# Point mutations in a minibinder against a RecA-dependent nuclease

The target was the recombination enhancement, RecA-dependent nuclease of an unclassified Nitrosomonas.

Target sequence: MTKAERDHMNSVSSTGCILCREFDGMRTPGQVHHVADGSNPRNSYMTVCLCEAHHTGEIGLHGIGPKKFCRLFKLPNEFYLLGLQNKFLAMDRSFL

Starting binder sequence: SSEAAEYAEEVSRADAKGELTVEGRQRYIVKGLKLVAESDQELSDEIVSAALGVHRRLRRGEVDRSSIKELERILREIAERL

Predicted structure:
């Protein structure tokens, strides 16, 4: 993993959970999740930050699977999360 | 489905006894929301929005009786669509 990739994933982690921010305006510590885009090895730039409740919890992305997760959380698809992540990365940079 | 109706009744009985702890309510809400998400039916936008509201309250630690009653309503609505 390159320095640029590591720096990106650190920035992603620093936004907090993008769903907590989007739905509630809450800054919740989260985990970096790779959005599957068919690449091997996984693309470090296709990453989002999700808290345990939204990521690995029983009704999170891994708990109920991407299709049901997107249905429940009113997301068009899993890749929409990348748009949210990029939005919050941009907001955090402009705040500096 | 009948699973959703049966679970709504179980939750109603448990809540009526007045013995649920915060953790007990949390457990019921999590399982109930999982049943909603795993429903094979197409869920109406109203049901999806209501389930998201219950989930939001759960994440904020707001696991009062009104959250339980809303969960019961959602589960019964899903069951009635059969």
């Amino acid at each position: 993993m390159t320095k640029a990739e590591r720096d990106h994933m650190n920035s992603v982690s620093s936004t907090g959970c993008i769903l907590c921010r989007e739905f509630d305006g809450m800054r919740t510590p989260g985990q970096v999740h790779h959005v599957a885009d068919g690449s091997n090895p996984r693309n470090s730039y296709m990453t989002v930050c999700l808290c345990e409740a939204h990521h690995t919890g029983e009704i999170g992305l891994h708990g109920i699977g991407p299709k049901k997760f997107c249905r429940l959380f009113k997301l068009p698809n899993e890749f929409y999360l990348l748009g949210l992540q990029n939005k919050f990365l941009a907001m955090d940079r402009s705040f500096l | 489905s009948s699973e959703a109706a049966e679970y709504a009744e179980e939750v109603s009985r448990a809540d009526a006894k007045g013995e649920l702890t915060v953790e007990g309510r949390q457990r019921y809400i999590v399982k109930g929301l999982k049943l909603v998400a795993e429903s094979d039916q197409e869920l109406s936008d109203e049901i999806v929005s209501a389930a998201l509201g219950v989930h939001r309250r759960l994440r904020r630690g707001e696991v009062d009786r009104s959250s339980i009653k809303e969960l019961e309503r959602i589960l019964r609505e899903i069951a009635e669509r059969l």

All structures and effects on binding described here came from a prediction model and are plausible estimates, not measurements.

1. Mutation of binder leucine 52 to serine, in helix 3, was predicted to diminish binding. In the starting design, which served as the first template, Leu52 lay against target Leu72, Phe73 and Lys74. With serine, the model found no reliable placement for the binder, probably because a small polar side chain could not cover this largely nonpolar patch.

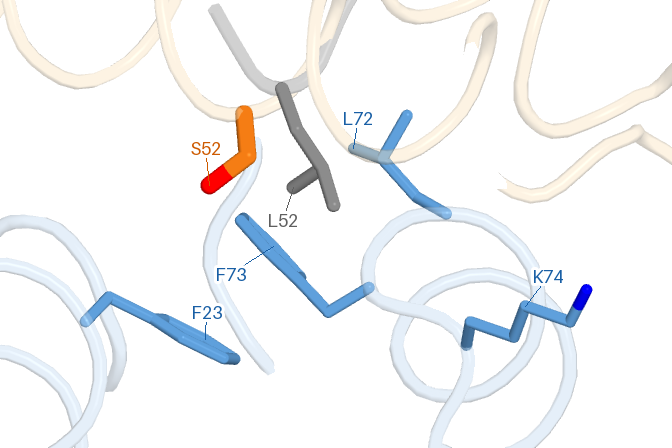
Binder leucine 52 (gray) to serine (orange), with target Phe23, Leu72, Phe73 and Lys74 in blue. Dashes in these pictures mark polar contacts in a single prediction; the description keeps to bonds found in a majority of the models.

2. Changing leucine 43 to tyrosine, in the loop between helices 2 and 3, made the binder less likely to bind, by the model. Leu43 had only grazed target Arg71, and the variant could not be docked with confidence. So slight a contact explained little, although a rigid aromatic ring may have fitted the loop poorly.

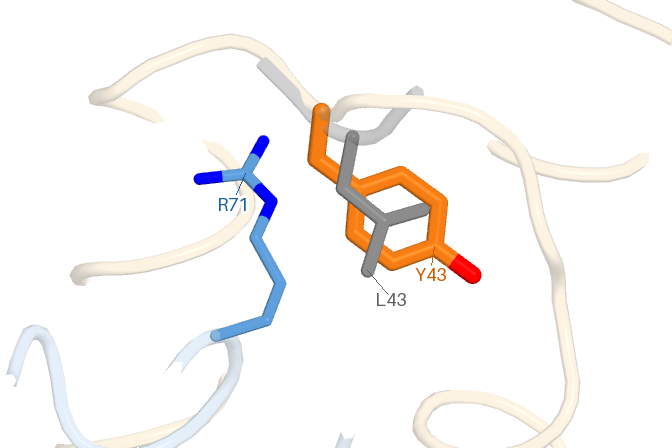
Leucine 43 to tyrosine, overlaid on the template's pose, with target Arg71.

3. Mutation of arginine 60 to lysine, in binder helix 3, left predicted binding about the same. Arginine had formed a salt bridge with target Asp24, whereas lysine rested against target Met26. The bridge seemed dispensable, perhaps because binder Arg56 and Arg59 also paired with Asp24 in the template. Arg60 was retained.

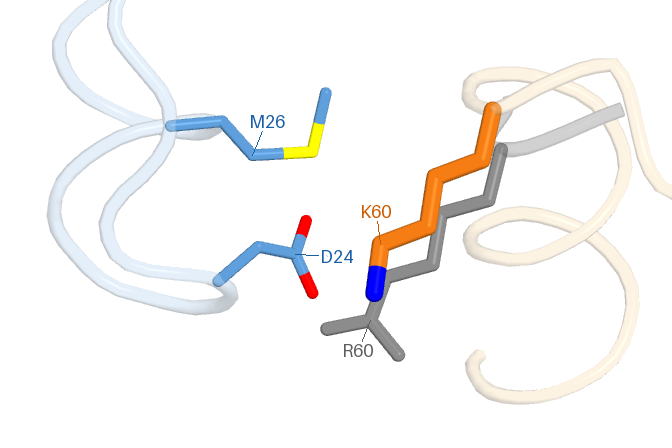
Arginine 60 to lysine, with target Asp24 and Met26.

4. In the binder loop, serine 44 to alanine was predicted to destabilize the complex. Ser44 had made no lasting contact with the target, yet the variant had no well-defined binding mode. The contacts did not explain this result; the hydroxyl may have helped to shape the loop.

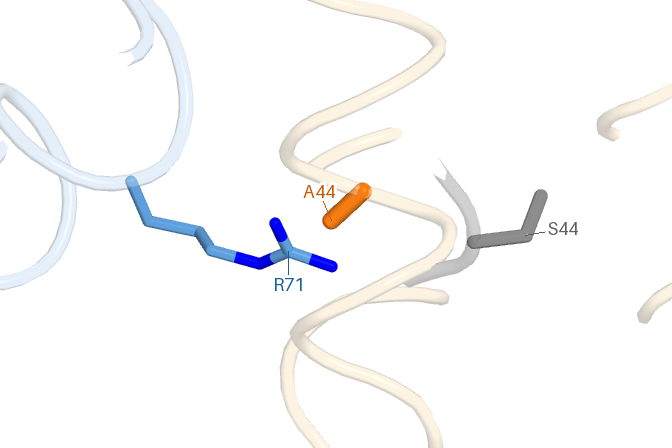
Serine 44 to alanine, overlaid on the template's pose, with target Arg71.

5. The variant carrying leucine 52 to isoleucine was less likely to bind, by the model. Leucine's packing against target Leu72, Phe73 and Lys74 gave way to an uncertain arrangement of the two chains. Isoleucine is equally large and similarly hydrophobic but branches closer to the backbone, which suggested that this patch was sensitive to shape.

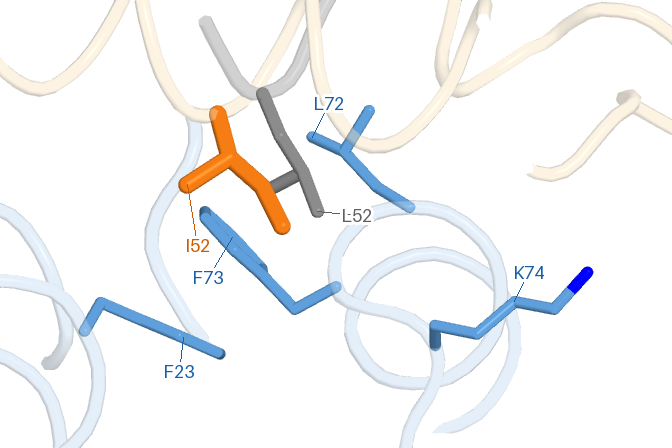
Leucine 52 to isoleucine, with target Phe23, Leu72, Phe73 and Lys74.

6. Mutation of serine 49 to valine, in binder helix 3, had no appreciable effect on the predicted stability of the complex. Serine's hydrogen bond to target Lys74 disappeared, and valine made no persistent contact in its place. The bond apparently contributed little, as is common where water competes for the same groups. The template kept Ser49.

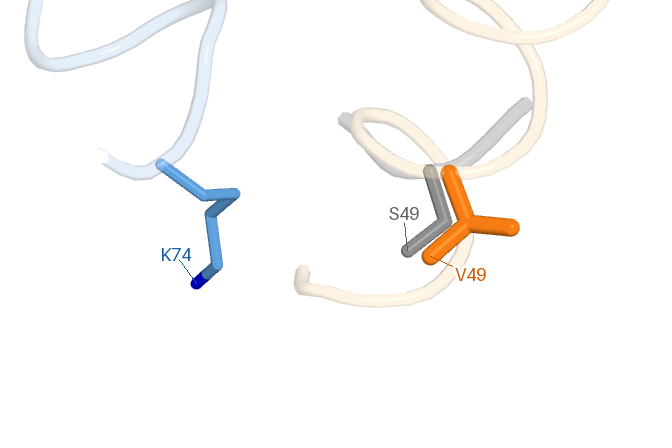
Serine 49 to valine, with target Lys74.

7. In binder helix 2, alanine 37 to tryptophan was predicted to diminish binding. The alanine methyl had sat against target Ile64, and with tryptophan the binder could no longer be placed reliably. The helix probably approached the target too closely here to admit an indole ring.

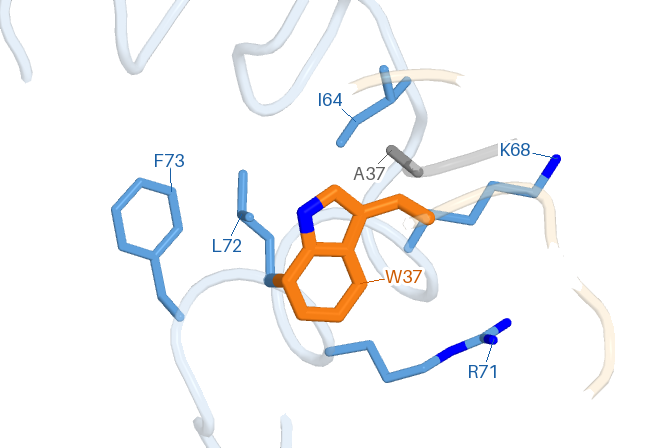
Alanine 37 to tryptophan, with target Ile64, Lys68, Arg71, Leu72 and Phe73.

8. Changing arginine 59 to serine, in binder helix 3, was predicted to destabilize the complex. Arg59 had formed a salt bridge with target Asp24 and leaned on target Ala53 and His54, while the variant yielded no convincing complex. Serine may have been too short to reach this surface, although the effects of lost length and lost charge could not be separated.

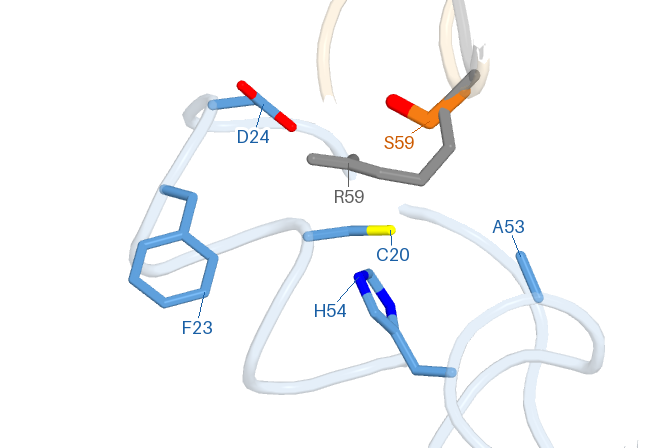
Arginine 59 to serine, overlaid on the template's pose, with target Cys20, Phe23, Asp24, Ala53 and His54.

9. Mutation of leucine 43 to glutamine was predicted to boost binding greatly. Where leucine had merely brushed target Arg71, Gln43 made a backbone hydrogen bond with it. Binder Val48 also gained packing against Arg71, binder Glu38 met target Ile64, and binder His55 formed a hydrogen bond to target His54, although binder Arg59 lost its packing against target Ala53. A flexible polar residue in the loop seemed to let both helices settle better. This variant became the template.

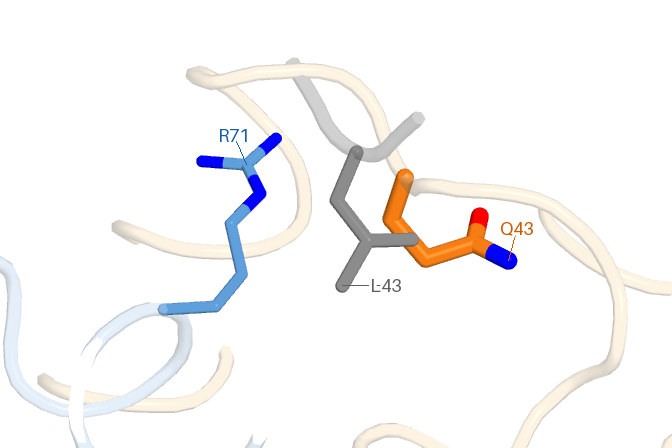
Leucine 43 to glutamine, with target Arg71.

10. With leucine 58 changed to valine, in helix 3, the binder was more likely to bind, by the model. Neither residue made sustained contact with the target, and the only change elsewhere was the loss of packing between binder Val48 and target Lys74. The contacts thus left the gain unexplained. Val58 joined Gln43 in the template.

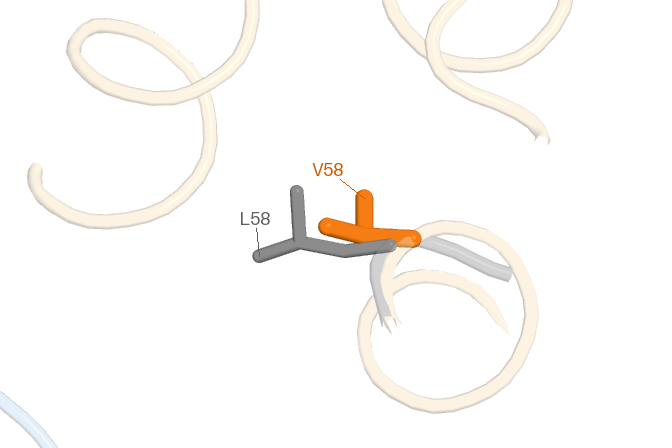
Leucine 58 to valine, with no target residue near enough to be drawn.

11. Mutation of alanine 51 to leucine, in binder helix 3, was predicted to destabilize the complex severely. Both residues only skimmed target Leu72, but target Arg71 lost its hydrogen bond with binder Gln43, its salt bridge with Asp45 and its packing with Val48. Binder Glu38 and Ser39 gained backbone hydrogen bonds to target Lys68 and Arg71, respectively, and Val48 regained target Lys74. The added bulk probably shifted the binder into a less favorable position.

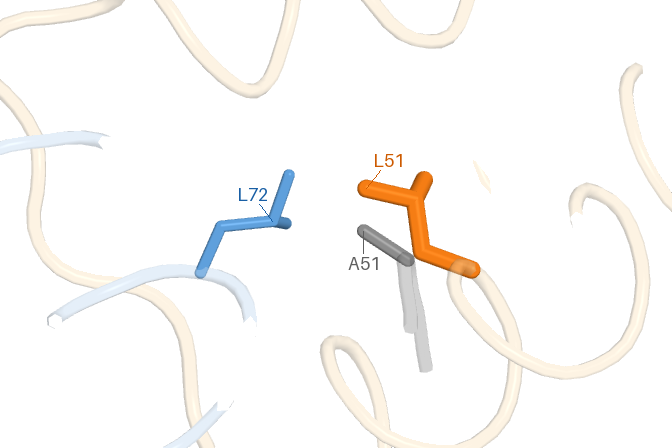
Alanine 51 to leucine, with target Leu72.

12. A sharp fall in predicted binding followed mutation of leucine 52 to tyrosine. In the template, leucine lay against target Phe73 and Lys74; tyrosine kept Lys74 but exchanged Phe73 for target Phe23. Binder Val48 also lost target Leu72, while binder Arg60 gained a salt bridge to target Asp24. The longer, flat side chain apparently could not reproduce leucine's fit.

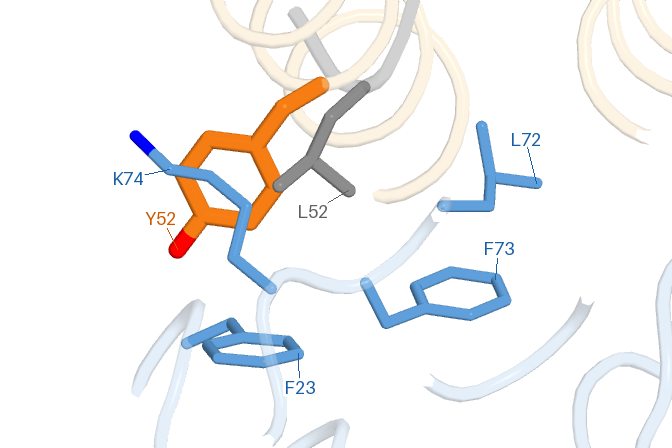
Leucine 52 to tyrosine, with target Phe23, Leu72, Phe73 and Lys74.

13. Changing glutamate 38 to proline, in helix 2, made the binder far less likely to bind, by the model. Glu38 had rested on target Ile64, whereas proline met target Arg71, and binder Lys34 took up contact with Ile64. Proline lacks the amide hydrogen needed for helical hydrogen bonding and may have distorted the approach to the loop.

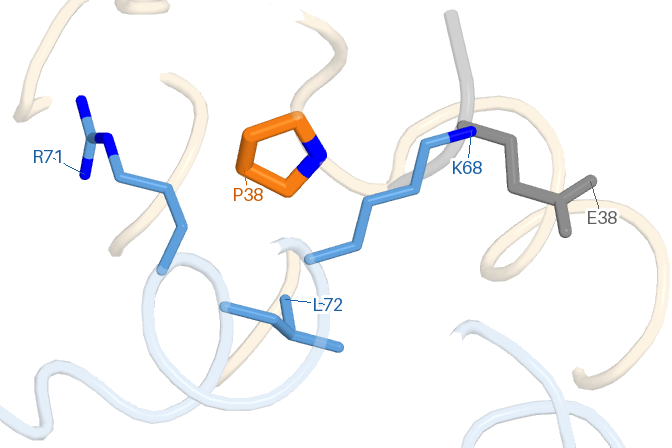
Glutamate 38 to proline, with the template overlaid on the variant's pose beside target Lys68, Arg71 and Leu72.

14. Mutation of binder alanine 37 to arginine was predicted to diminish binding greatly. Alanine had fitted against target Ile64, but the variant had no dependable bound position. Together with the tryptophan result, this pointed to a lack of room, since two large side chains of very different chemistry were both disfavored.

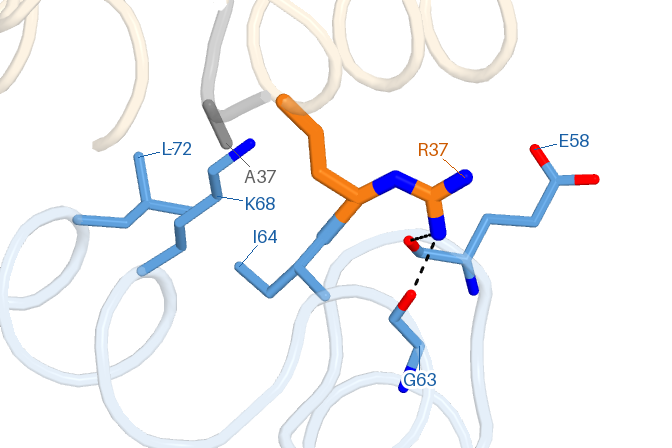
Alanine 37 to arginine, with target Glu58, Gly63, Ile64, Lys68 and Leu72.

15. The complex was predicted to be strongly destabilized by mutation of binder arginine 59 to tryptophan. In this template, Arg59 made only glancing contacts, including those with target Cys20, Asp24 and His54. Tryptophan packed against target Cys20, Cys51 and Ala53, and binder Arg60 gained a salt bridge to Asp24, but binder Gln43, Asp45 and Val48 all lost their interactions with target Arg71. Accommodating the ring may have pried open the other end of the interface.

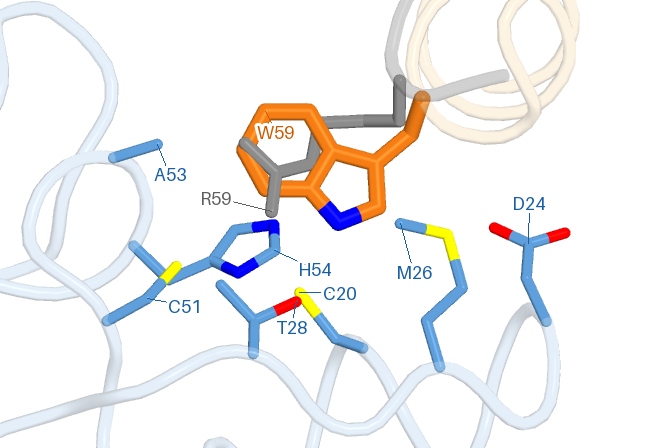
Arginine 59 to tryptophan, with target residues including Cys20, Asp24, Cys51, Ala53 and His54.

16. The variant carrying serine 49 to tyrosine was less likely to bind, by the model. Packing against target Lys74 replaced the hydrogen bond to that residue. Because valine had given up the same bond without penalty in an earlier template, the bulk of the ring was the likelier cause.

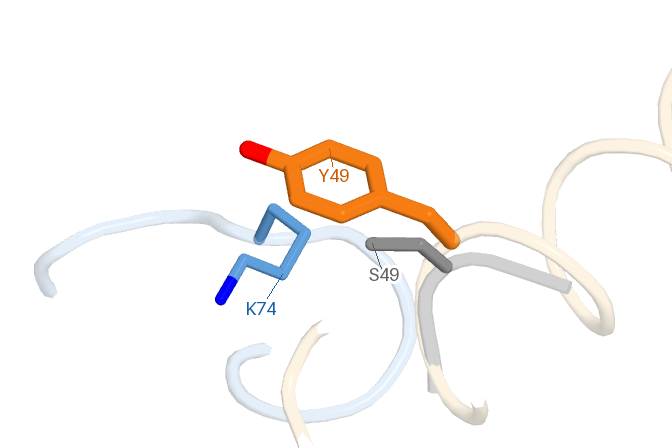
Serine 49 to tyrosine, with target Lys74.

17. Mutation of binder arginine 59 to asparagine was predicted to boost binding. Like arginine, asparagine only lightly touched target Cys20, Met26, Ala53 and His54. Elsewhere, binder Lys34 gained a salt bridge with target Glu58 and packing against target Ile64, and binder Arg60 settled against target Asp24. A medium-sized polar residue perhaps suited this edge without crowding it, though the smaller serine had been tried only in a different template. Asn59 was carried forward.

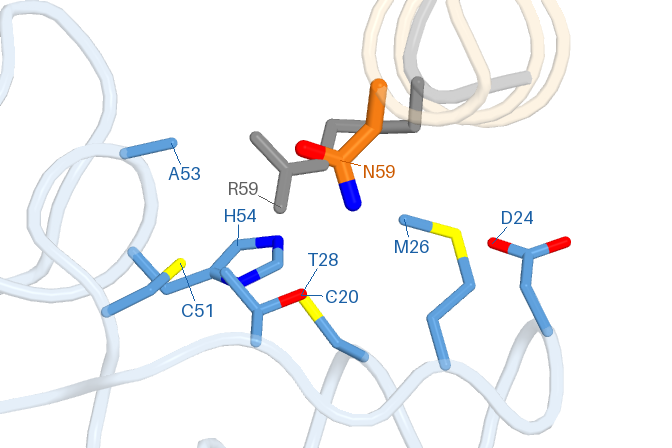
Arginine 59 to asparagine, with target residues including Cys20, Asp24, Met26, Ala53 and His54.

The best design combined leucine 43 to glutamine, leucine 58 to valine and arginine 59 to asparagine. By the model, it was far more likely to bind than the starting design, and its interface was predicted with confidence.

Final binder sequence: SSEAAEYAEEVSRADAKGELTVEGRQRYIVKGLKLVAESDQEQSDEIVSAALGVHRRVNRGEVDRSSIKELERILREIAERL

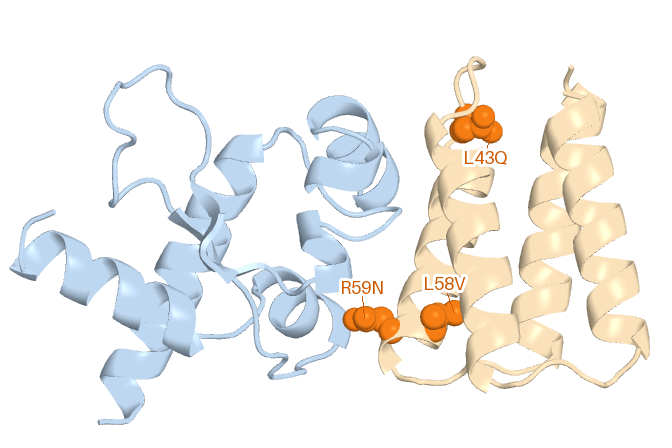
The final complex, with the target in pale blue, the binder in pale orange and the mutated side chains as orange spheres.

The predictions favored a binder that covered the target's nonpolar surface with closely fitting side chains. On binder helix 2, Leu33 met target Ile59, while Lys34, Ala37 and Glu38 gathered around target Ile64. On helix 3, Val48 covered target Leu72 and Lys74, Leu52 lay against target Phe23, Phe73 and Lys74, and His55 contacted target Ile59 and Phe73. Leucine was preferred to every alternative tried at binder position 52, and alanine to larger residues at 37 and 51.

Polar partners were favored around this core. Binder Gln43 formed a backbone hydrogen bond with target Arg71, His55 hydrogen-bonded to target His54, Lys34 paired with target Glu58, and Arg56 and Arg60 paired with target Asp24. The model also preferred binder Ser44, Val58 and Asn59 despite their scant contact with the target, and it tolerated valine at 49 and lysine at 60. It disfavored proline at 38, the aromatic residues tried at 37, 43, 49, 52 and 59, and added bulk that came at the expense of the interactions around target Arg71.